# A nanobody against an Actinomycetota nuclease

The target was a nuclease from Actinomycetota, or possibly one domain of it, and the binder was a nanobody.

Target sequence: MVSITDGDTIRVVIDGVEEPLRLIGINAPEGGECVAAAATARMAVLVAGQTVRLESDVSNRDQYDRLLRYVYVNDLFVNEILVREGLALAREYSPDTAMASVMEAAQTQAEAEGIGMWAADACGVAASGEIRVGKIRYDADGNDNNNLNDEWVEITNLGSTAVDLTGWQVKDESASHRYNFPSGFVLAAGGTARLHTGCGTDTDTFLYWCFTSSAIWNNSGDTVFILDPSGNFVDSKSY

Starting nanobody: QVQLQESGGGLVQPGGSLRLSCAASGTDLILLYMGWYRQAPGKERELVASITFFGGANYAESVEGRFTISRDNVKNTLYLQMNSLKPEDTAMYYCRDQYRGSWGQGTQVTVSS

The two are predicted to dock like this:
Amino acid sequence: MVSITDGDTIRVVIDGVEEPLRLIGINAPEGGECVAAAATARMAVLVAGQTVRLESDVSNRDQYDRLLRYVYVNDLFVNEILVREGLALAREYSPDTAMASVMEAAQTQAEAEGIGMWAADACGVAASGEIRVGKIRYDADGNDNNNLNDEWVEITNLGSTAVDLTGWQVKDESASHRYNFPSGFVLAAGGTARLHTGCGTDTDTFLYWCFTSSAIWNNSGDTVFILDPSGNFVDSKSY
Amino acid sequence: QVQLQESGGGLVQPGGSLRLSCAASGTDLILLYMGWYRQAPGKERELVASITFFGGANYAESVEGRFTISRDNVKNTLYLQMNSLKPEDTAMYYCRDQYRGSWGQGTQVTVSS
């Protein structure tokens, strides 16, 4: 028997013992986001009242003592389904990577079809404007946290009208790295702003995350996401 | 084993309407991610519409505004309402269980004057 915690975490009963379980290879949206509630509801429909089949990868439990499993119901791969329907991100955590290519393919298809979190209005009225991820500089010289401003991403307005980015966000694949644009920041038509990882003084075109003293963008690969004020994903670009 | 059976195809004049049905057995549609595909002569199968658990629909650009996908979980049936039909919509139409890759046998839609 299964109870649902959120879109990537459930509790299962195994031999009369209730166990917390984290789905391998996915990252559900954070609580309070509209897609998070949808992901939780979908998980419940898939697994509630069902006998589930659990398969491990390399690790048995995570650092929080939760079981790490791939979850199946009637040969339906629950982990993949959530990604395929745009209710979770594909997320690889070494060494548990056996199904990483399956999750990545599911996300690519969900993005291409514009479903779940990838729908322009998934979380409410989509913001107007054509805001896109531009160039990404993820490999700072010397691989040194003292050069954080050599790590940056460009945000570009491809539209014909200026866009007020109040309430917009930039994030990476993790749950913890979110940048909020300053209130009243306007990106001119055809304009580009550069968001540096380190600290500095904002201008009309240079912005500074200044979140921590460590890099945000992984040198080995990551994805830049842009979200509108309603939380809709507007664009993404992987490297 | 999932079985899918399409119906509702036929011959219709341009501007007309048809409603396709896809009856599913061997599983509950609520568990699946279903779609309608079509294949015109000499062309590859293409996705026409898909529908998520929450009823969010995705449409090919060529049919958006004219076609509506829906499902009835009680009858375990997927639908495609096709309005304002054009000769370019002439094709064999298939429903598909996108998780297992199962296809129905198809129903022919022909739009001609």

The site combined a helical face bearing Ala38, Arg42, Val45 and Leu46, a patch around Leu76, Ile81, Arg84 and Glu85, and the region of Glu113 and Ile115. All three nanobody binding loops, CDR1 to CDR3, reached it. Numbering ran sequentially along each chain, without an antibody scheme.

All structures and binding effects were computed rather than measured, and may be mistaken. Each trial was compared with the best design so far, called the working design.

## CDR1 and CDR3 near Val45 and Leu76

The first trial changed the nanobody's leucine 32 to valine and arginine 100 to histidine, and computed binding fell sharply. Both original residues had rested against the target's Leu76, and Arg100 had also hydrogen bonded to the backbone of target Asn74. The variant could not be placed reliably. Shorter side chains may have fallen short of Leu76, but neither substitution could be blamed individually.

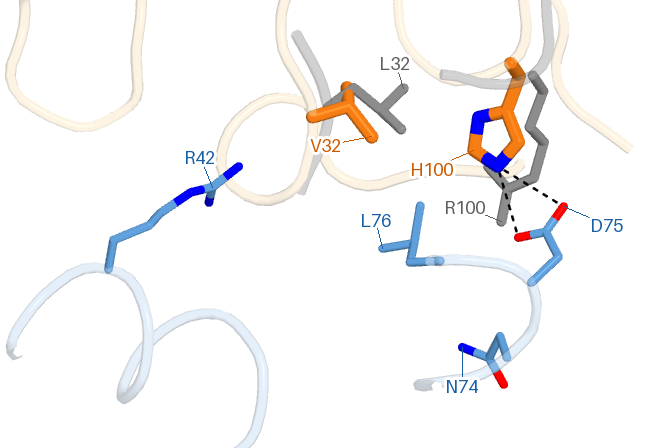
Leucine 32 to valine and arginine 100 to histidine near target Asn74 and Leu76, with old side chains gray, new ones orange and target residues blue. Only one of the repeated predictions is pictured each time, with dashes for its possible hydrogen bonds; the description keeps to bonds found in a majority of the models.

With leucine 31 changed to glutamine, computed binding went down. Leu31 had packed against target Leu46 while its backbone hydrogen bonded to target Arg42. No dependable binding geometry emerged, perhaps because a polar amide suited this hydrophobic contact poorly.

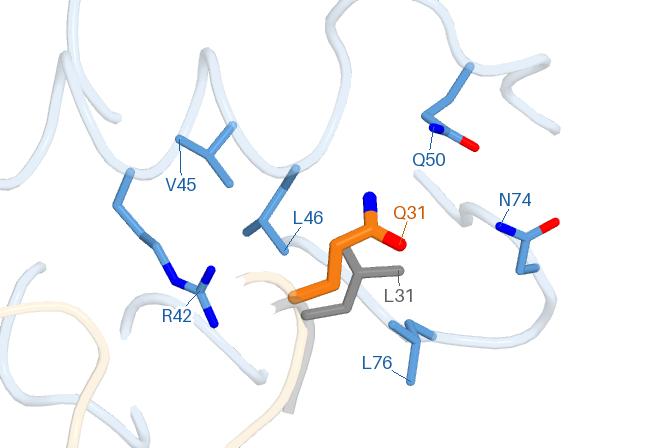
Leucine 31 to glutamine near target Arg42, Val45 and Leu46.

Changing isoleucine 30 to tryptophan sent computed binding far down. Ile30 had lain against target Val45 and made another backbone hydrogen bond to Arg42. The variant's position was uncertain, but the large indole may have been hard to accommodate there. The starting sequence remained the working design.

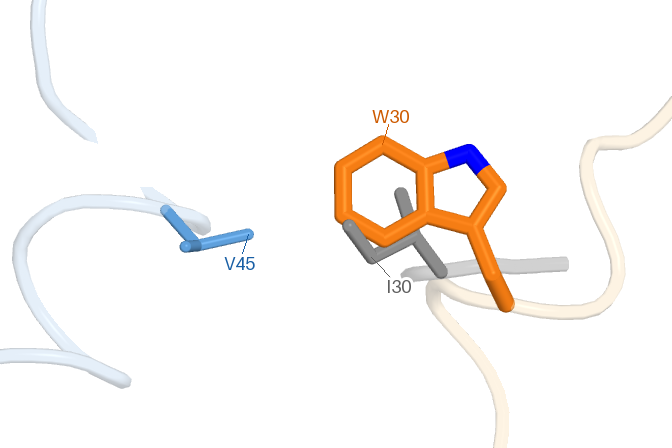
Isoleucine 30 to tryptophan beside target Val45.

Next came arginine 100 to tyrosine, and computed binding went up. Tyr100 preserved both the hydrogen bond to the target's Asn74 backbone and the packing on Leu76, while the nanobody's Gln98 gained a hydrogen bond to target Arg84. A positive charge was evidently unnecessary, and the ring may have offered Leu76 a firmer surface. Tyr100 entered the working design.

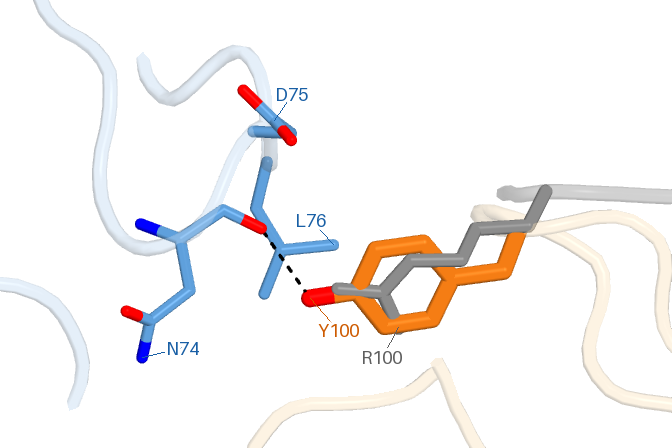
Arginine 100 to tyrosine near target Asn74, Asp75 and Leu76.

## CDR2 beside Glu113 and Ile115

Serine 50 to methionine and asparagine 58 to glutamine together raised computed binding. Ser50 had lacked a consistent target contact, whereas Met50 just grazed target Glu113. Position 58 moved its packing from Glu113 to target Ile115. Longer side chains plausibly covered this region better, although their contributions could not be separated. Both were kept.

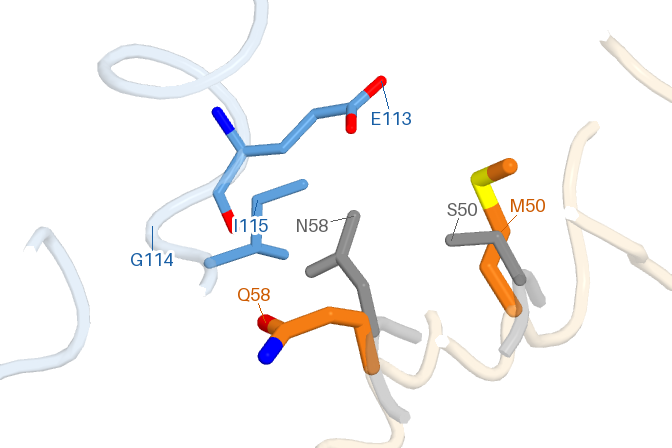
Serine 50 to methionine and asparagine 58 to glutamine near target Glu113, Gly114 and Ile115.

## CDR1 along the Arg42 helix

When isoleucine 30 was changed to leucine, computed binding dropped steeply. Ile30 had supplied packing on target Val45 and a backbone hydrogen bond to Arg42, and the variant had no trustworthy placement. The contacts did not explain so large a response to an isomer of equal size.

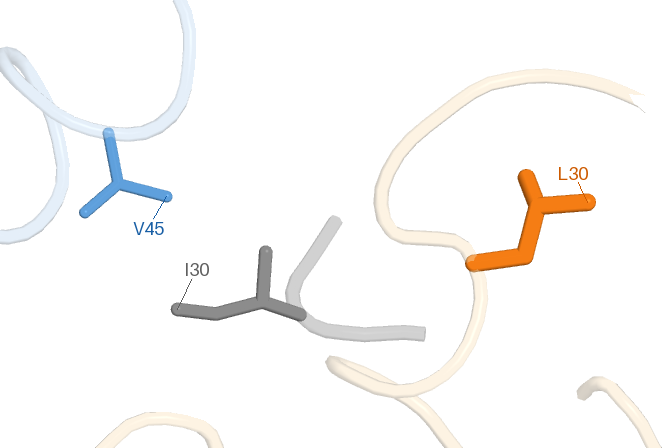
Isoleucine 30 to leucine beside target Val45, with the variant overlaid on the earlier design's pose.

Leucine 31 to proline brought a large fall in computed binding. Leu31 had by then been touching target Val45 as well as Leu46, with its backbone still bonded to Arg42. The variant's binding geometry was unresolved. Proline restricts the backbone and, like glutamine, lacks leucine's projecting hydrocarbon branch, so it may have disturbed both loop shape and packing. Neither CDR1 substitution was retained.

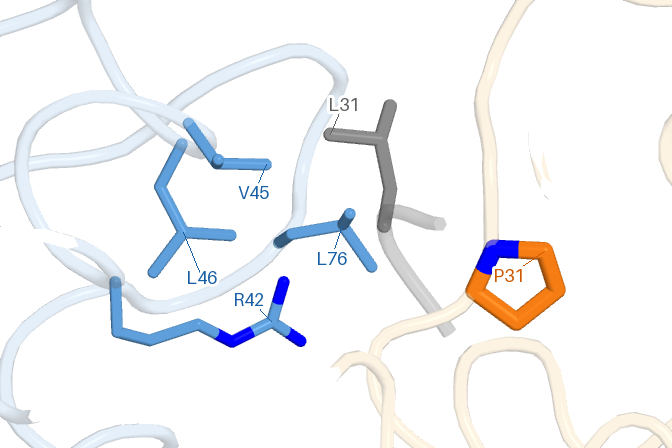
Leucine 31 to proline near target Arg42, Val45 and Leu46, overlaid on the earlier design's pose.

## The surface at Arg84 and Glu85

Replacing tyrosine 33 with leucine moved computed binding up. Tyr33 had packed on target Arg84 and Ile115 and hydrogen bonded to Glu113. Leu33 kept only the Arg84 contact, but the nanobody's Met50 now packed on Glu113 and its Phe54 reached target Ala122. The smaller hydrophobic residue may have let its neighbors settle closer, outweighing the lost hydrogen bond. Leu33 was carried forward.

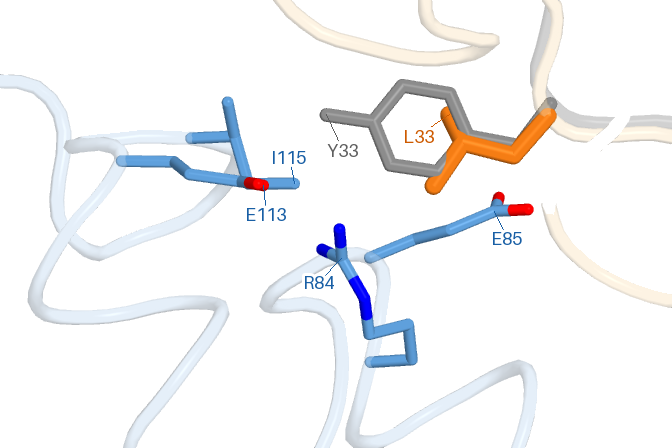
Tyrosine 33 to leucine near target Arg84, Glu85, Glu113 and Ile115.

After tyrosine 99 was changed to phenylalanine, computed binding went down a long way. Tyr99 had packed against target Leu76, Ile81 and Glu85 and hydrogen bonded to Glu85. The variant could not be positioned with confidence. Since only the hydroxyl had been removed, its bond to the carboxylate was probably an important anchor. Tyr99 stayed.

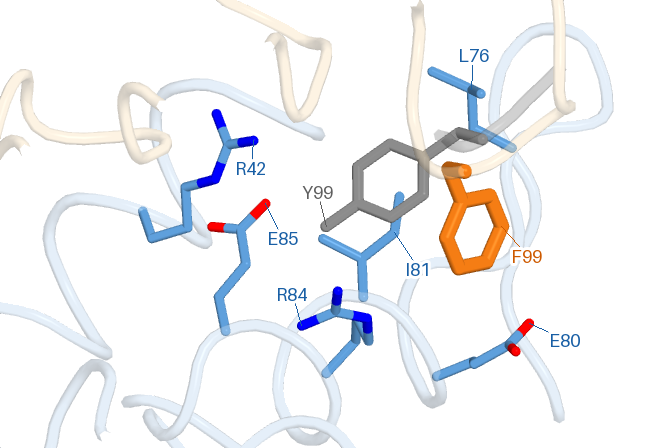
Tyrosine 99 to phenylalanine near target Leu76, Ile81 and Glu85, overlaid on the earlier design's pose.

## CDR2 and CDR1 facing Ile115 and Arg84

Threonine 52 to proline lifted computed binding. Thr52 had packed on target Ile115, which Pro52 only brushed, so the contacts did not account for the gain. Proline may instead have stiffened CDR2 in a suitable shape. It joined the working design.

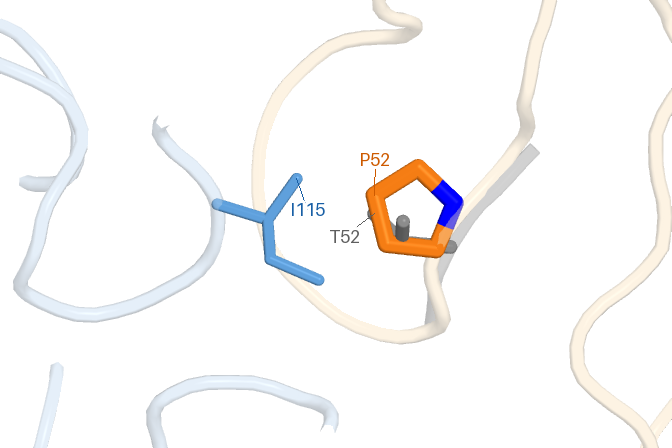
Threonine 52 to proline beside target Ile115.

A trial of leucine 33 to asparagine drove computed binding sharply down. Leu33 had packed on target Arg84, but Asn33 hardly reached it. The nanobody's Leu32 also lost its contact with target Leu76, although Phe54 gained one with target Val35. Being smaller than tyrosine was therefore not enough: the position seemed to need a nonpolar surface against the arginine. Leu33 remained.

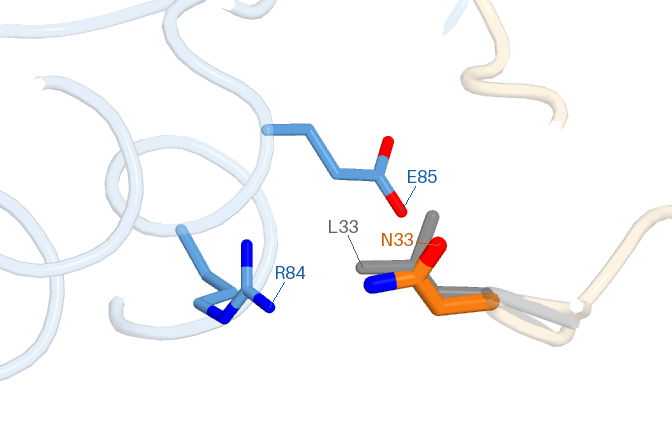
Leucine 33 to asparagine near target Arg84 and Glu85.

## The helical face and the Ile115 loop

Phenylalanine 53 to tyrosine left computed binding about level. Both rings packed on target Ala41, Arg42 and Val45, and the variant's Pro52 packed on target Ile115. The added hydroxyl found no hydrogen bond partner on the target, suggesting that the ring did the work. Phe53 was retained.

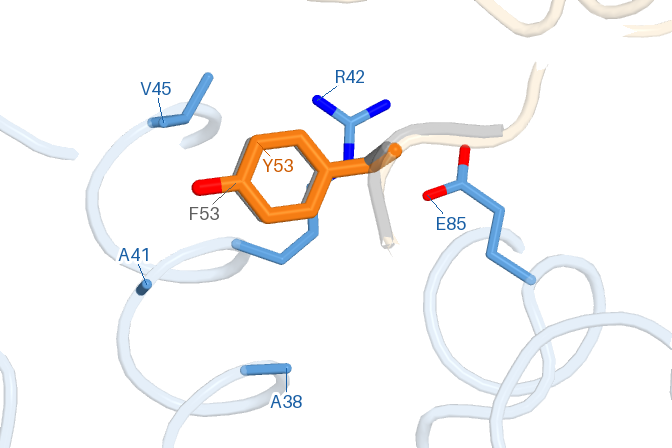
Phenylalanine 53 to tyrosine near target Ala41, Arg42 and Val45.

Isoleucine 30 to leucine was tried again on the current working design, and computed binding held roughly steady. Leu30 reproduced the Val45 packing and the backbone hydrogen bond to Arg42. The earlier drop thus reflected no fixed need for isoleucine, and the intervening substitutions at 33 and 52 may have made the interface more tolerant. Ile30 stayed.

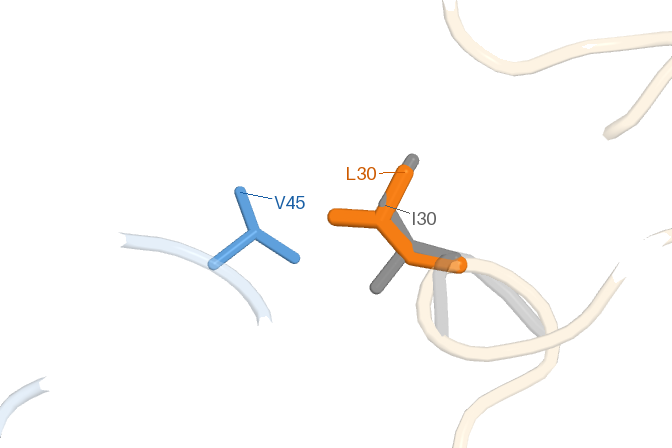
Isoleucine 30 to leucine beside target Val45.

With glutamine 58 changed to methionine, computed binding scarcely moved. Packing shifted from target Ile115 to Glu113, apparently trading one contact for another of similar value. The working design kept Gln58.

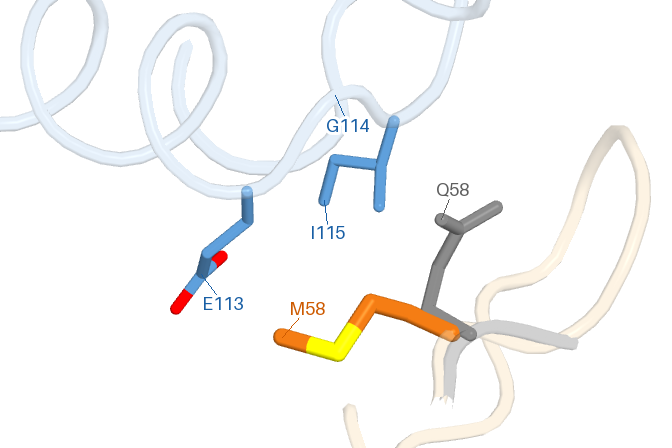
Glutamine 58 to methionine near target Glu113, Gly114 and Ile115.

## The whole interface

The best design overall carried Leu33, Met50, Pro52, Gln58 and Tyr100. Its computed binding was far above that of the start, and its interface was predicted with confidence.

Final nanobody: QVQLQESGGGLVQPGGSLRLSCAASGTDLILLLMGWYRQAPGKERELVAMIPFFGGAQYAESVEGRFTISRDNVKNTLYLQMNSLKPEDTAMYYCRDQYYGSWGQGTQVTVSS

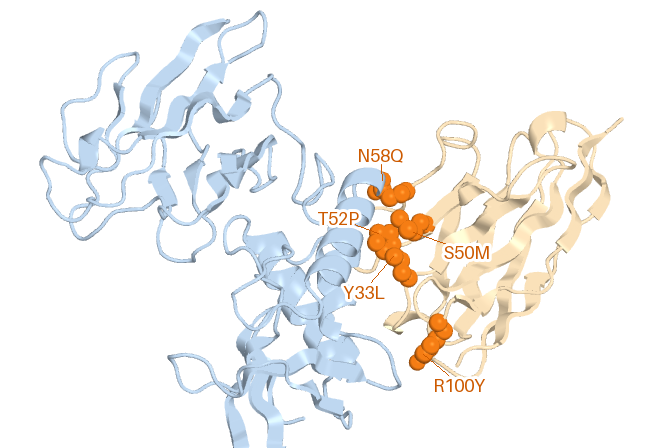
The final complex, with the target pale blue, the nanobody pale orange and side chains that differ from the start as orange spheres.

Along the target's Arg42 helix, the predictions favored aliphatic side chains at nanobody positions 30 and 31, with their backbone hydrogen bonds intact, and either phenylalanine or tyrosine at 53. Nanobody Phe54, never varied, packed on target Cys34, Ala38, Leu87, Gly116 and Ala122. Around target Leu76, they favored keeping Leu32 and placing tyrosines at 99 and 100, bonded respectively to Glu85 and the Asn74 backbone. Target Arg84 was best met by Leu33, with a hydrogen bond from Gln98. Near target Glu113 and Ile115, they favored Pro52 and the pairing of Met50 with glutamine or methionine at 58.

The predictions argued against tryptophan at 30, glutamine or proline at 31, asparagine at 33, Val32 combined with His100, and loss of the Tyr99 hydroxyl. Leucine at 30 was tolerated in only one of two backgrounds, leaving isoleucine the safer choice.